Target, the polymer-forming cytoskeletal protein of Slackia heliotrinireducens: MIDGTYAIAARVGNEEKKGTVTLKTAGSKVKAKLDAFIIKGEFEGTASGDSFRFDGVVKVLFKKARFQVDGKVDGDRLTAVAKAEGASLNIEGTRM

Starting antibody Fv, with heavy (HC) and light (LC) chains each numbered sequentially: VH: EVQLVESGGVLVKPGGSLKLSCAASGFTFDDYLMSWVRQTPEKRLEWVATISSKNDQKYYTDDVKGRFTVSRDNARNNLFLQMSHLRSEDTGIYYCSRINYEEPEFFWGRGTTLTVSS VL: DIQMTQSPTSLSVSVGETVTITCRISENLFPNVAWYQQKEGKSPQLLVYADEELADGVPSRFSGSGSGTQYSLKINSLQSEDFGNYYCQHLFFSLFTFGGGTKVEIK

In silico complex, binder last:
């Protein structure tokens, strides 16, 4: 069961960047509400078991970017990889 | 009319402390991301710090971490940079800038000059 | 640490020449590159945002391009008002790092 609110972090260079994400499932569909500094939004994706995927458009400041996130939840731990235009970011989270 | 007015730049000895201010007017201050950027005597631009619109997230360039603190007073439309343990390398013109989340707009003040010298 | 390596450091050129300034980013962090022009005694002015979008009022002789870790600003048929300093900036998440700058001066 992946539903919940997670405190998330990713490392960018030597900095740890923080935010929150809330996941809610309905059947095989999942909605995410993300709040991470300059990146905010709501997204729809798919869930299968403890795994999830989002494919969408995020606005970073005034630039839009196509992104894909693949992730999973193991108990209270969230892990994910976000990809956009050849760049990749590892995300880790803990259920709040 | 949008205005950003920096103040507080003076001559300070190495190891000293100083607080810079930026007075904002002509816009809804608490809707904007705010930054400090400095320009060295060699004309390099260096990002210093950024603070979120609601004062909940603060980011610094590595060089100033632990020495500088960015803050804002949204009720009085002010941005601040508290600096300590100043070094000669901190010498420069300090600009305050506003970043628009929605449109490609970077508005800069006129700057205030800090000199760190014996 | 994210490094922005801008080259060349300076250019000595004549009016009418085409100029290319490059900026390399040490890591691929979801590109969002801006370019600025700064004239003597003035604050920097935005030329290009989001890698290749021209800011309002900027002449079409300016263009931005790039992907991944390498970005360029091109000035076609440079005019006398184009002499000055040029800077790239990476705007990703909380990283607002500038390149070292390029001085474009008259030959």
């Amino acid at each position: 069961m992946i539903d919940g609110t997670y405190a998330i972090a990713a490392r960018v260079g030597n900095e740890e960047k923080k935010g929150t994400v809330t996941l809610k499932t309905a059947g095989s569909k999942v909605k995410a509400k993300l709040d991470a500094f300059i990146i905010k939004g709501e997204f729809e994706g798919t869930a299968s078991g403890d795994s999830f995927r989002f494919d969408g458009v995020v606005k970073v400041l005034f630039k839009k970017a196509r992104f894909q996130v693949d992730g999973k939840v193991d108990g209270d731990r969230l892990t994910a990889v976000a990809k956009a235009e050849g760049a990749s970011l590892n995300i880790e989270g803990t259920r709040m | 009319e949008v205005q950003l007015v920096e103040s507080g730049g003076v001559l300070v000895k190495p190891g000293g402390s100083l607080k810079l201010s930026c007075a904002a007017s002509g816009f809804t201050f608490d809707d904007y991301l705010m930054s400090w950027v400095r320009q060295t005597p060699e004309k390099r631009l260096e990002w210093v710090a950024t603070i979120s619109s609601k004062n909940d997230q603060k980011y610094y360039t590595d060089d100033v971490k632990g020495r500088f603190t960015v803050s804002r007073d949204n009720a009085r439309n002010n941005l601040f940079l508290q600096m300590s343990h100043l070094r000669s390398e901190d010498t420069g013109i300090y600009y305050c800038s506003r970043i628009n989340y929605e449109e490609p707009e970077f508005f800069w003040g006129r700057g205030t000059t800090l000199t760190v010298s014996s | 640490d994210i490094q922005m390596t801008q080259s060349p450091t300076s250019l000595s050129v004549s009016v009418g020449e085409t100029v290319t300034i490059t900026c390399r980013i040490s890591e691929n962090l979801f590109p969002n590159v801006a370019w600025y022009q700064q004239k003597e005694g003035k604050s920097p002015q935005l030329l290009v945002y989001a890698d290749e979008e021209l800011a309002d009022g900027v002449p079409s002789r300016f263009s931005g391009s790039g992907s991944g870790t390498q970005y360029s600003l091109k000035i076609n048929s440079l005019q006398s008002e184009d002499f000055g300093n040029y800077y790239c900036q990476h705007l990703f998440f909380s990283l607002f790092t500038f390149g070292g700058g390029t001085k474009v001066e008259i030959k």

All structures and binding outcomes here are computed predictions, with no experiment behind them.

## Candidate 1: LC Phe30Val + Leu91Phe + Phe93Tyr

Initially, LC Phe30 lies against target Lys83, Ala84, Ala87 and Leu89, and LC Leu91 only grazes target Leu61. LC Phe93 covers target Lys17 and Ala36 through Ile39.

Introduced together, these mutations are a predicted improvement for binding and are carried forward. LC Phe91 now packs against target Leu61, and LC Tyr93 hydrogen-bonds to the target Lys18 backbone while still touching Lys17, Ala36 and Phe37. LC Val30 makes little contact, so the gains at the other two positions may outweigh its lost packing.

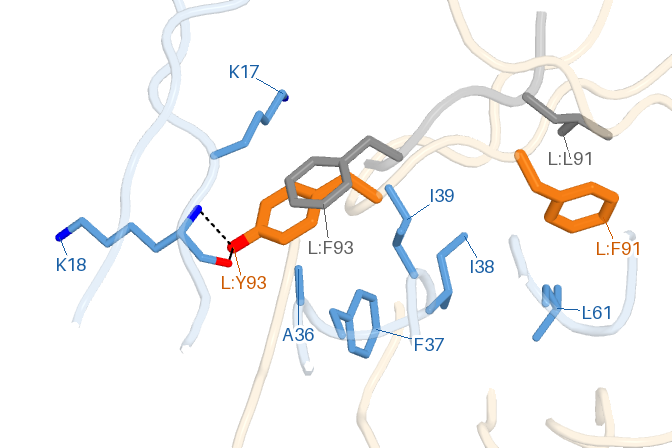
LC Phe93Tyr + Leu91Phe near target Lys18, Phe37 and Leu61, with old side chains gray, new ones orange and target residues blue. Dashes in these pictures mark polar contacts in a single prediction; the text follows the consensus of the predictions, so the two can differ.

## Candidate 2: HC Tyr101Glu + HC Glu105Asp + LC Ser94Asn

HC Tyr101 rests on target Lys40 and shares a backbone hydrogen bond with target Phe62. HC Glu105 has no stable contact, and LC Ser94 hydrogen-bonds to target Lys17.

Swap in these residues and the design ends up a stronger predicted binder, so all three stay. HC Glu101 keeps the backbone bond, forms a salt bridge with target Lys40 and touches Leu61. LC Asn94 bonds to target Glu15 and Lys17, while HC Asp105 remains unengaged. Better polar pairing plausibly helps, though no single mutation can be credited.

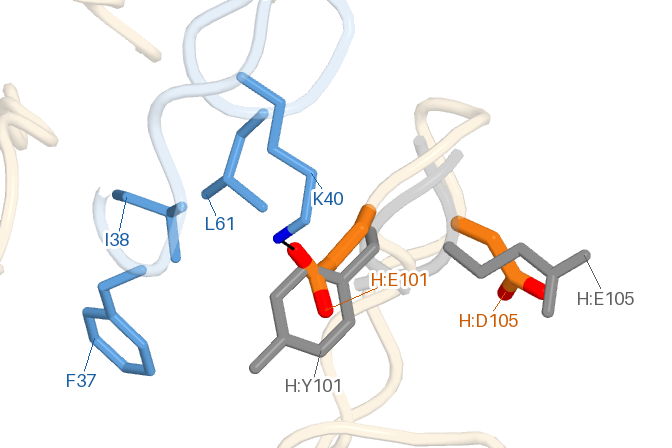
HC Tyr101Glu + Glu105Asp, with target Lys40 and Leu61.

## Candidate 3: HC Glu103Asp + HC Pro104Asn + LC Asn94Ser

HC Glu103 brushes target Phe62, HC Pro104 packs against it, and LC Asn94 links target Glu15 and Lys17.

Against the best design so far, this candidate is at a large disadvantage in predicted binding and is dropped. LC Ser94 keeps both partners. HC Asn104 still touches target Phe62 and bonds to Lys59, but that lysine loses its salt bridge with HC Glu102. Proline restricts backbone motion, so removing it may loosen CDR-H3, the third binding loop of the HC.

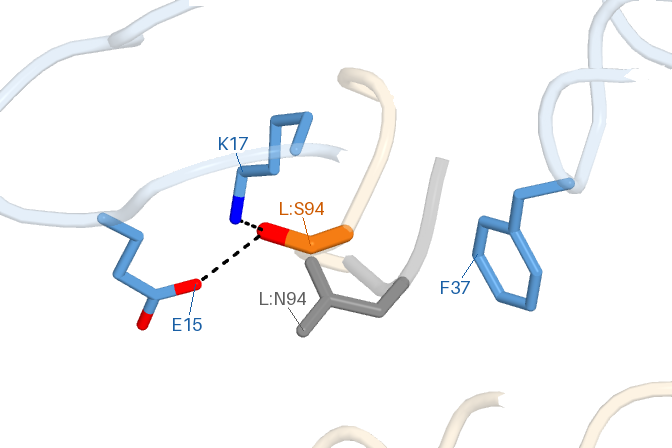
LC Asn94Ser beside target Glu15, Lys17 and Phe37.

## Candidate 4: HC Phe106Ile

HC Phe106, late in CDR-H3, sits against target Phe62.

In summary, this mutation is a predicted improvement, and it is kept. HC Ile106 touches the same target ring, so the contacts do not explain the gain. A smaller, branched hydrophobic side chain may simply fit more comfortably.

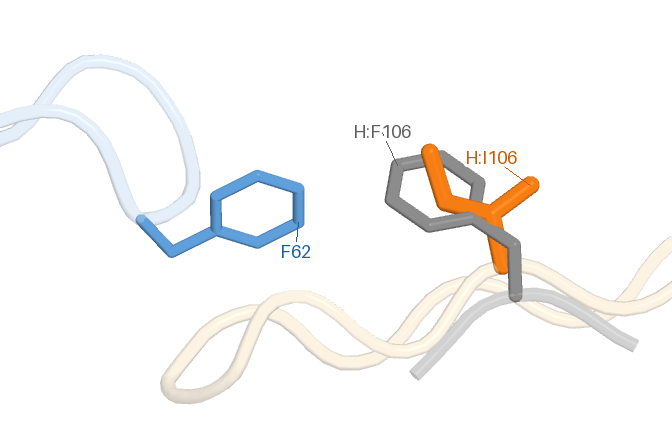
HC Phe106Ile beside target Phe62.

## Candidate 5: HC Tyr59Val + LC Pro31Phe + LC Phe91Asp

HC Tyr59 touches target Phe37, the LC Pro31 backbone bonds to target Lys63, and LC Phe91 rests on target Leu61.

In this binder, the trio is a large setback for predicted binding and is discarded. HC Val59 retains its contact, LC Phe31 spreads over a target patch including Val58, Val60 and Phe67, and LC Asp91 pairs with target Lys63. However, LC Asn32 loses its bond to the target Val60 backbone. Trading a ring for a charge beside hydrophobic target Leu61 may cost more than the new contacts return.

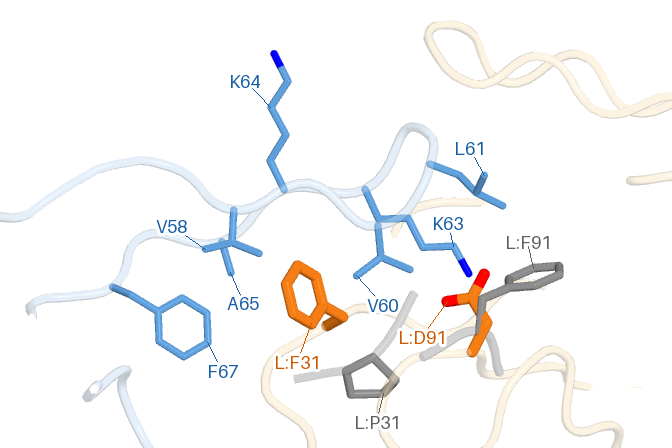
LC Pro31Phe + Phe91Asp among target Val60, Leu61, Lys63 and Phe67.

## Candidate 6: LC Tyr93Leu

LC Tyr93, in CDR-L3, spans target Lys17, Lys18, Ala36 and Phe37 and bonds to the Lys18 backbone.

Swap in leucine and the design ends up a far weaker predicted binder, so tyrosine stays. LC Leu93 reaches only target Lys17 and Ile39, and neighboring LC Phe92 loses target Ile39. Hydrophobicity alone seems insufficient where a broad ring with a hydroxyl can both pack and hydrogen-bond.

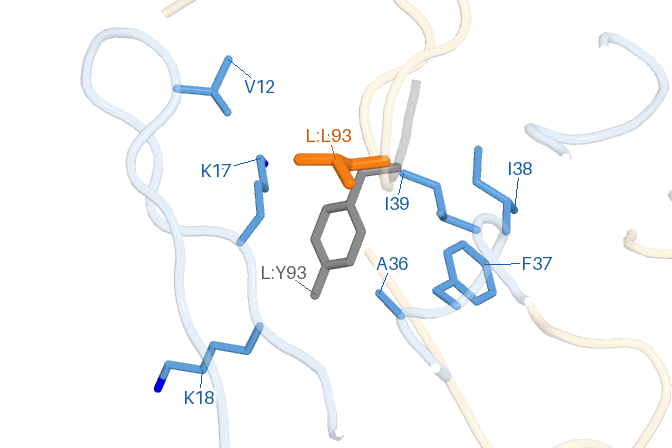
LC Tyr93Leu near target Lys17, Lys18, Phe37 and Ile39.

## Candidate 7: HC Pro104Phe + HC Asp105Met + LC Asp51Glu

HC Pro104 lies on target Phe62, which HC Asp105 only skims. LC Asp51 forms a salt bridge with target Lys63.

In predicted binding, the advantage goes heavily to the best design so far, which is retained. The candidate cannot be placed reliably, so its contacts are unknown. Added bulk in CDR-H3 or the longer acid in CDR-L2 might disturb the fit.

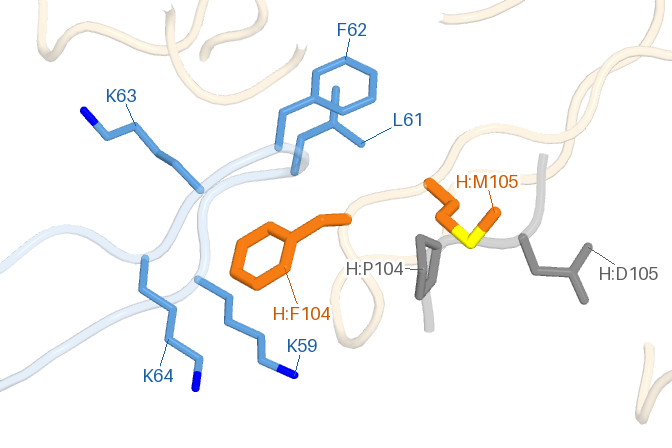
HC Pro104Phe + Asp105Met, with target Lys59, Phe62 and Lys63.

## Candidate 8: HC Glu101Gln

HC Glu101 pairs with target Lys40, touches Leu61 and bonds to the Phe62 backbone.

The predicted verdict is a neutral change, and glutamate stays. HC Gln101 gives up the salt bridge but keeps the other contacts, packs against target Ile38 and Lys40, and bonds to the target Ile38 and Leu61 backbones. The charge appears dispensable when hydrogen bonds compensate.

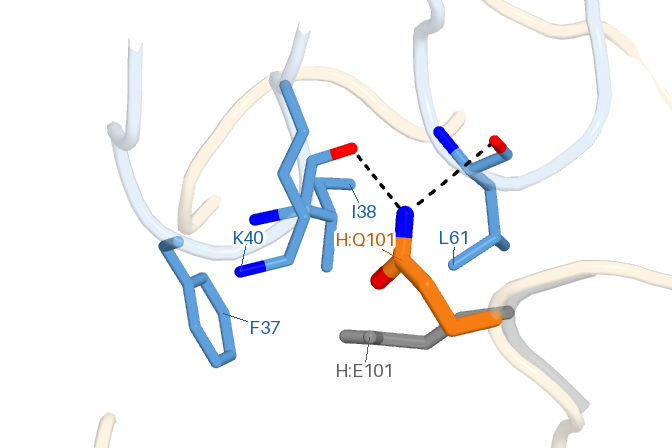
HC Glu101Gln beside target Ile38, Lys40 and Leu61.

## Candidate 9: HC Tyr59Val + LC Tyr93Gln + LC Phe96Met

All three original rings touch target Phe37, and LC Phe96 also meets target Ile38.

Introduced here, the mutations are a major predicted setback and are not kept. HC Val59 still reaches target Phe37, but LC Met96 makes no lasting contact. LC Gln93 preserves the bond to the target Lys18 backbone yet loses Phe37. That bond apparently cannot offset the combined loss of aromatic packing.

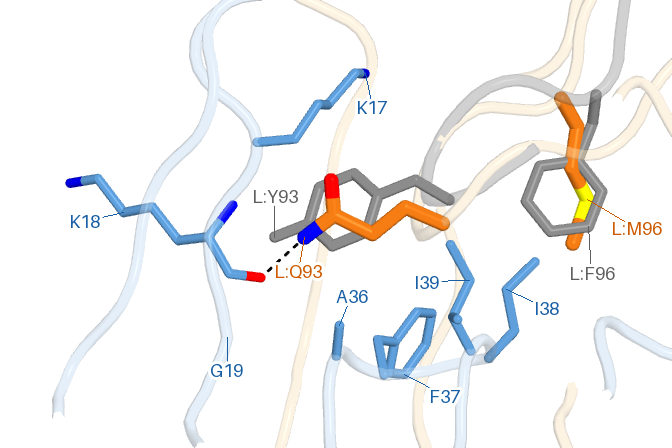
LC Tyr93Gln + Phe96Met near target Lys18, Phe37 and Ile38.

## Candidate 10: LC Phe91Leu

This mutation restores the starting residue where LC Phe91 presses on target Leu61.

Swap leucine back in and predicted binding ends up far weaker, so phenylalanine remains. LC Leu91 only brushes target Ile38, Val60 and Leu61, and HC Glu101 loses its backbone bond to target Phe62. This isolates one mutation from candidate 1 and suggests that the ring fills space needed to seat the target loop against both chains.

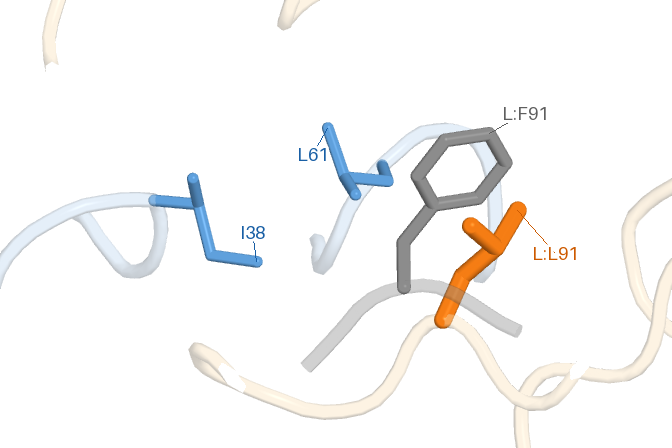
LC Phe91Leu beside target Ile38 and Leu61.

## Candidate 11: HC Thr50Ile + HC Pro104Ile + LC Tyr49Met

HC Thr50 scarcely reaches target Phe37, while HC Pro104 and the framework residue LC Tyr49 both contact target Phe62.

Compared with the best design so far, this candidate loses on predicted binding and is set aside. HC Ile50 packs against target Phe37, HC Ile104 against target Phe62, and LC Met49 against target Leu61 and Phe62. Yet that Phe62 loses its backbone bond with HC Glu101 and its contact with HC Ile106, suggesting that CDR-H3 shifts.

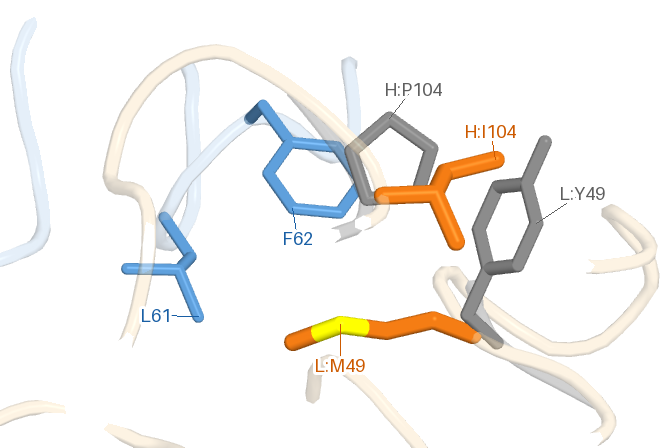
LC Tyr49Met + HC Pro104Ile around target Leu61 and Phe62.

## Candidate 12: HC Ser52Phe + HC Ile106Met + LC Leu95Glu

HC Ser52 and LC Leu95 lightly touch target Phe37 and Lys17, respectively. HC Ile106 rests on target Phe62.

Overall, this is a large predicted setback, and nothing is carried forward. HC Phe52 meets target Phe37 and Ile38, but HC Leu33 loses target Phe37, perhaps through crowding. HC Met106 keeps its contact. LC Glu95 pairs with target Lys17 but sits near target Glu15, which loses its bond with LC Asn94. Repulsion between the acids may cancel the new salt bridge's benefit.

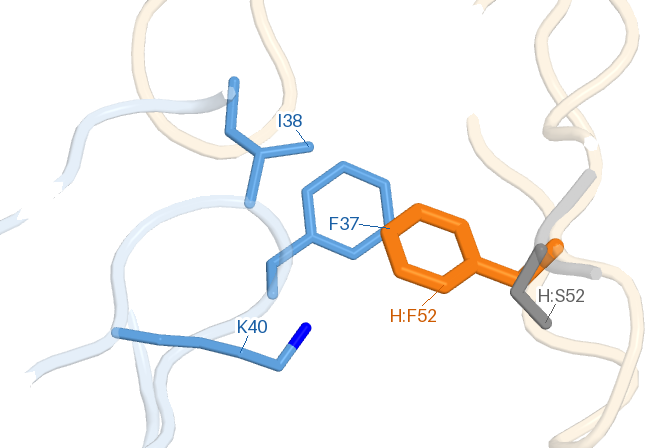
HC Ser52Phe near target Phe37, Ile38 and Lys40.

## Candidate 13: LC Asp51Tyr + Asn94Val + Phe96Ile

LC Asp51 pairs with target Lys63, LC Asn94 bonds to target Glu15 and Lys17, and LC Phe96 covers target Phe37 and Ile38.

Brought into this binder, the mutations set predicted binding far back and are rejected. No dependable pose emerges to show why. Removing a charge, a hydrogen-bonding amide and a ring together probably strips away too much complementary chemistry.

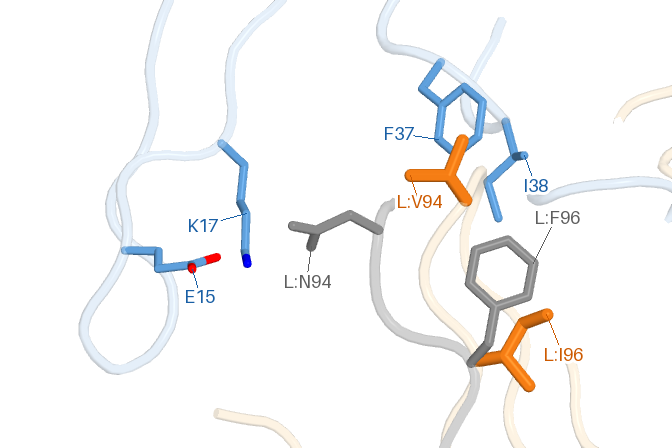
LC Asn94Val + Phe96Ile laid onto the earlier design's pose, near target Glu15, Lys17, Phe37 and Ile38.

## Candidate 14: HC Leu33Val + HC Pro104Trp + LC Pro31Met

HC Leu33 touches target Phe37, HC Pro104 touches target Phe62, and the LC Pro31 backbone bonds to target Lys63.

With these swaps, the design is expected to bind far more weakly and is dropped. Its placement is too uncertain to assign contacts. Losing both prolines may reshape the loops that hold target Phe62 and Lys63.

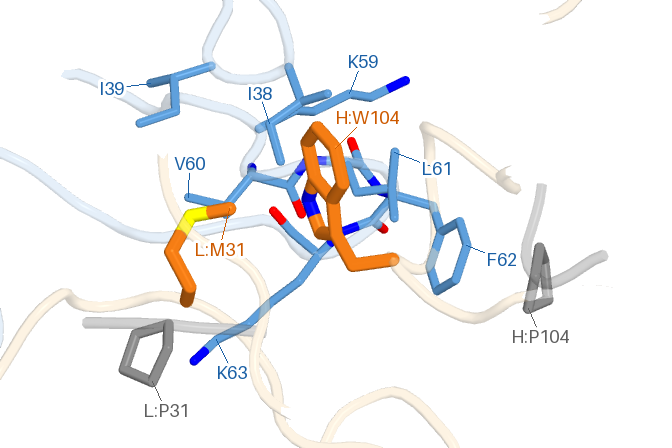
HC Pro104Trp + LC Pro31Met overlaid on the earlier design's pose, near target Lys59 through Lys63.

## Candidate 15: LC Asn28Ala + Val30Lys + Tyr93Asp

LC Asn28 bonds to the target Glu85 backbone and touches Ala87, while LC Val30 now lies on target Ala84 and Glu85. LC Tyr93 spans target Lys17, Lys18, Ala36 and Phe37.

Predicted binding strongly favors the best design so far, which stands. The candidate has no trustworthy pose to inspect. Losing the LC Tyr93 ring is a plausible cause, given candidate 6, but the other mutations may contribute.

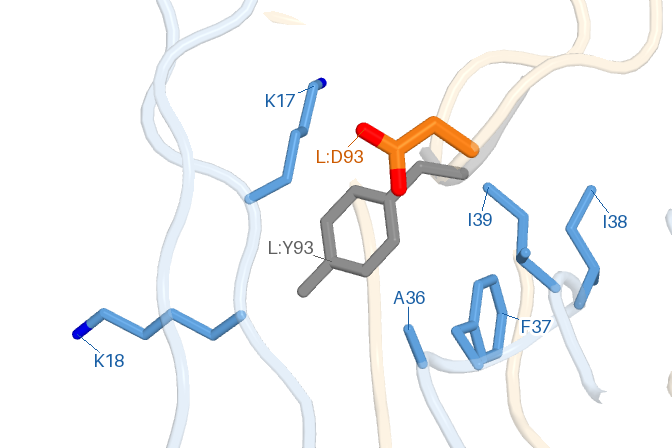
LC Tyr93Asp, with target Lys17, Lys18, Ala36 and Phe37.

## What this target wants

The best design overall is candidate 4, with far better predicted binding than the start and a confidently modeled interface. It carries HC Tyr101Glu + Glu105Asp + Phe106Ile and LC Phe30Val + Leu91Phe + Phe93Tyr + Ser94Asn.

Final sequences: VH: EVQLVESGGVLVKPGGSLKLSCAASGFTFDDYLMSWVRQTPEKRLEWVATISSKNDQKYYTDDVKGRFTVSRDNARNNLFLQMSHLRSEDTGIYYCSRINEEEPDIFWGRGTTLTVSS VL: DIQMTQSPTSLSVSVGETVTITCRISENLVPNVAWYQQKEGKSPQLLVYADEELADGVPSRFSGSGSGTQYSLKINSLQSEDFGNYYCQHFFYNLFTFGGGTKVEIK

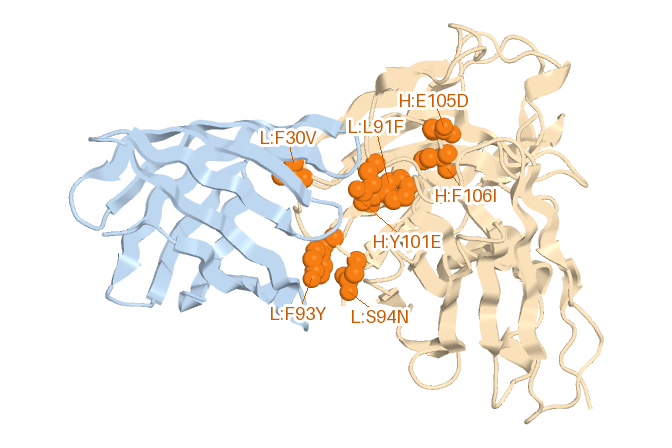
The final complex, with the target pale blue, the binder pale orange and side chains that differ from the start as orange spheres.

The predictions favor well-fitted hydrophobic packing around two target loops, Phe37–Ile38 and Leu61–Phe62. Single mutations give the clearest preferences: LC Phe91 over leucine at target Leu61, LC Tyr93 over leucine between target Lys18 and Phe37, and HC Ile106 over phenylalanine at target Phe62.

Around this core, they favor polar partners. Glutamate and glutamine serve about equally at HC position 101, beside target Lys40. Combined mutations lend weaker support to HC Glu102 at target Lys59, LC Asp51 at target Lys63, and a small hydrogen-bonding residue at LC position 94 for target Glu15 and Lys17.

With the same caution, the predictions argue against replacing HC Pro104, LC Pro31 or LC Phe96, adding an acid near target Glu15, or gaining new contacts at the expense of backbone hydrogen bonds to target Val60 and Phe62.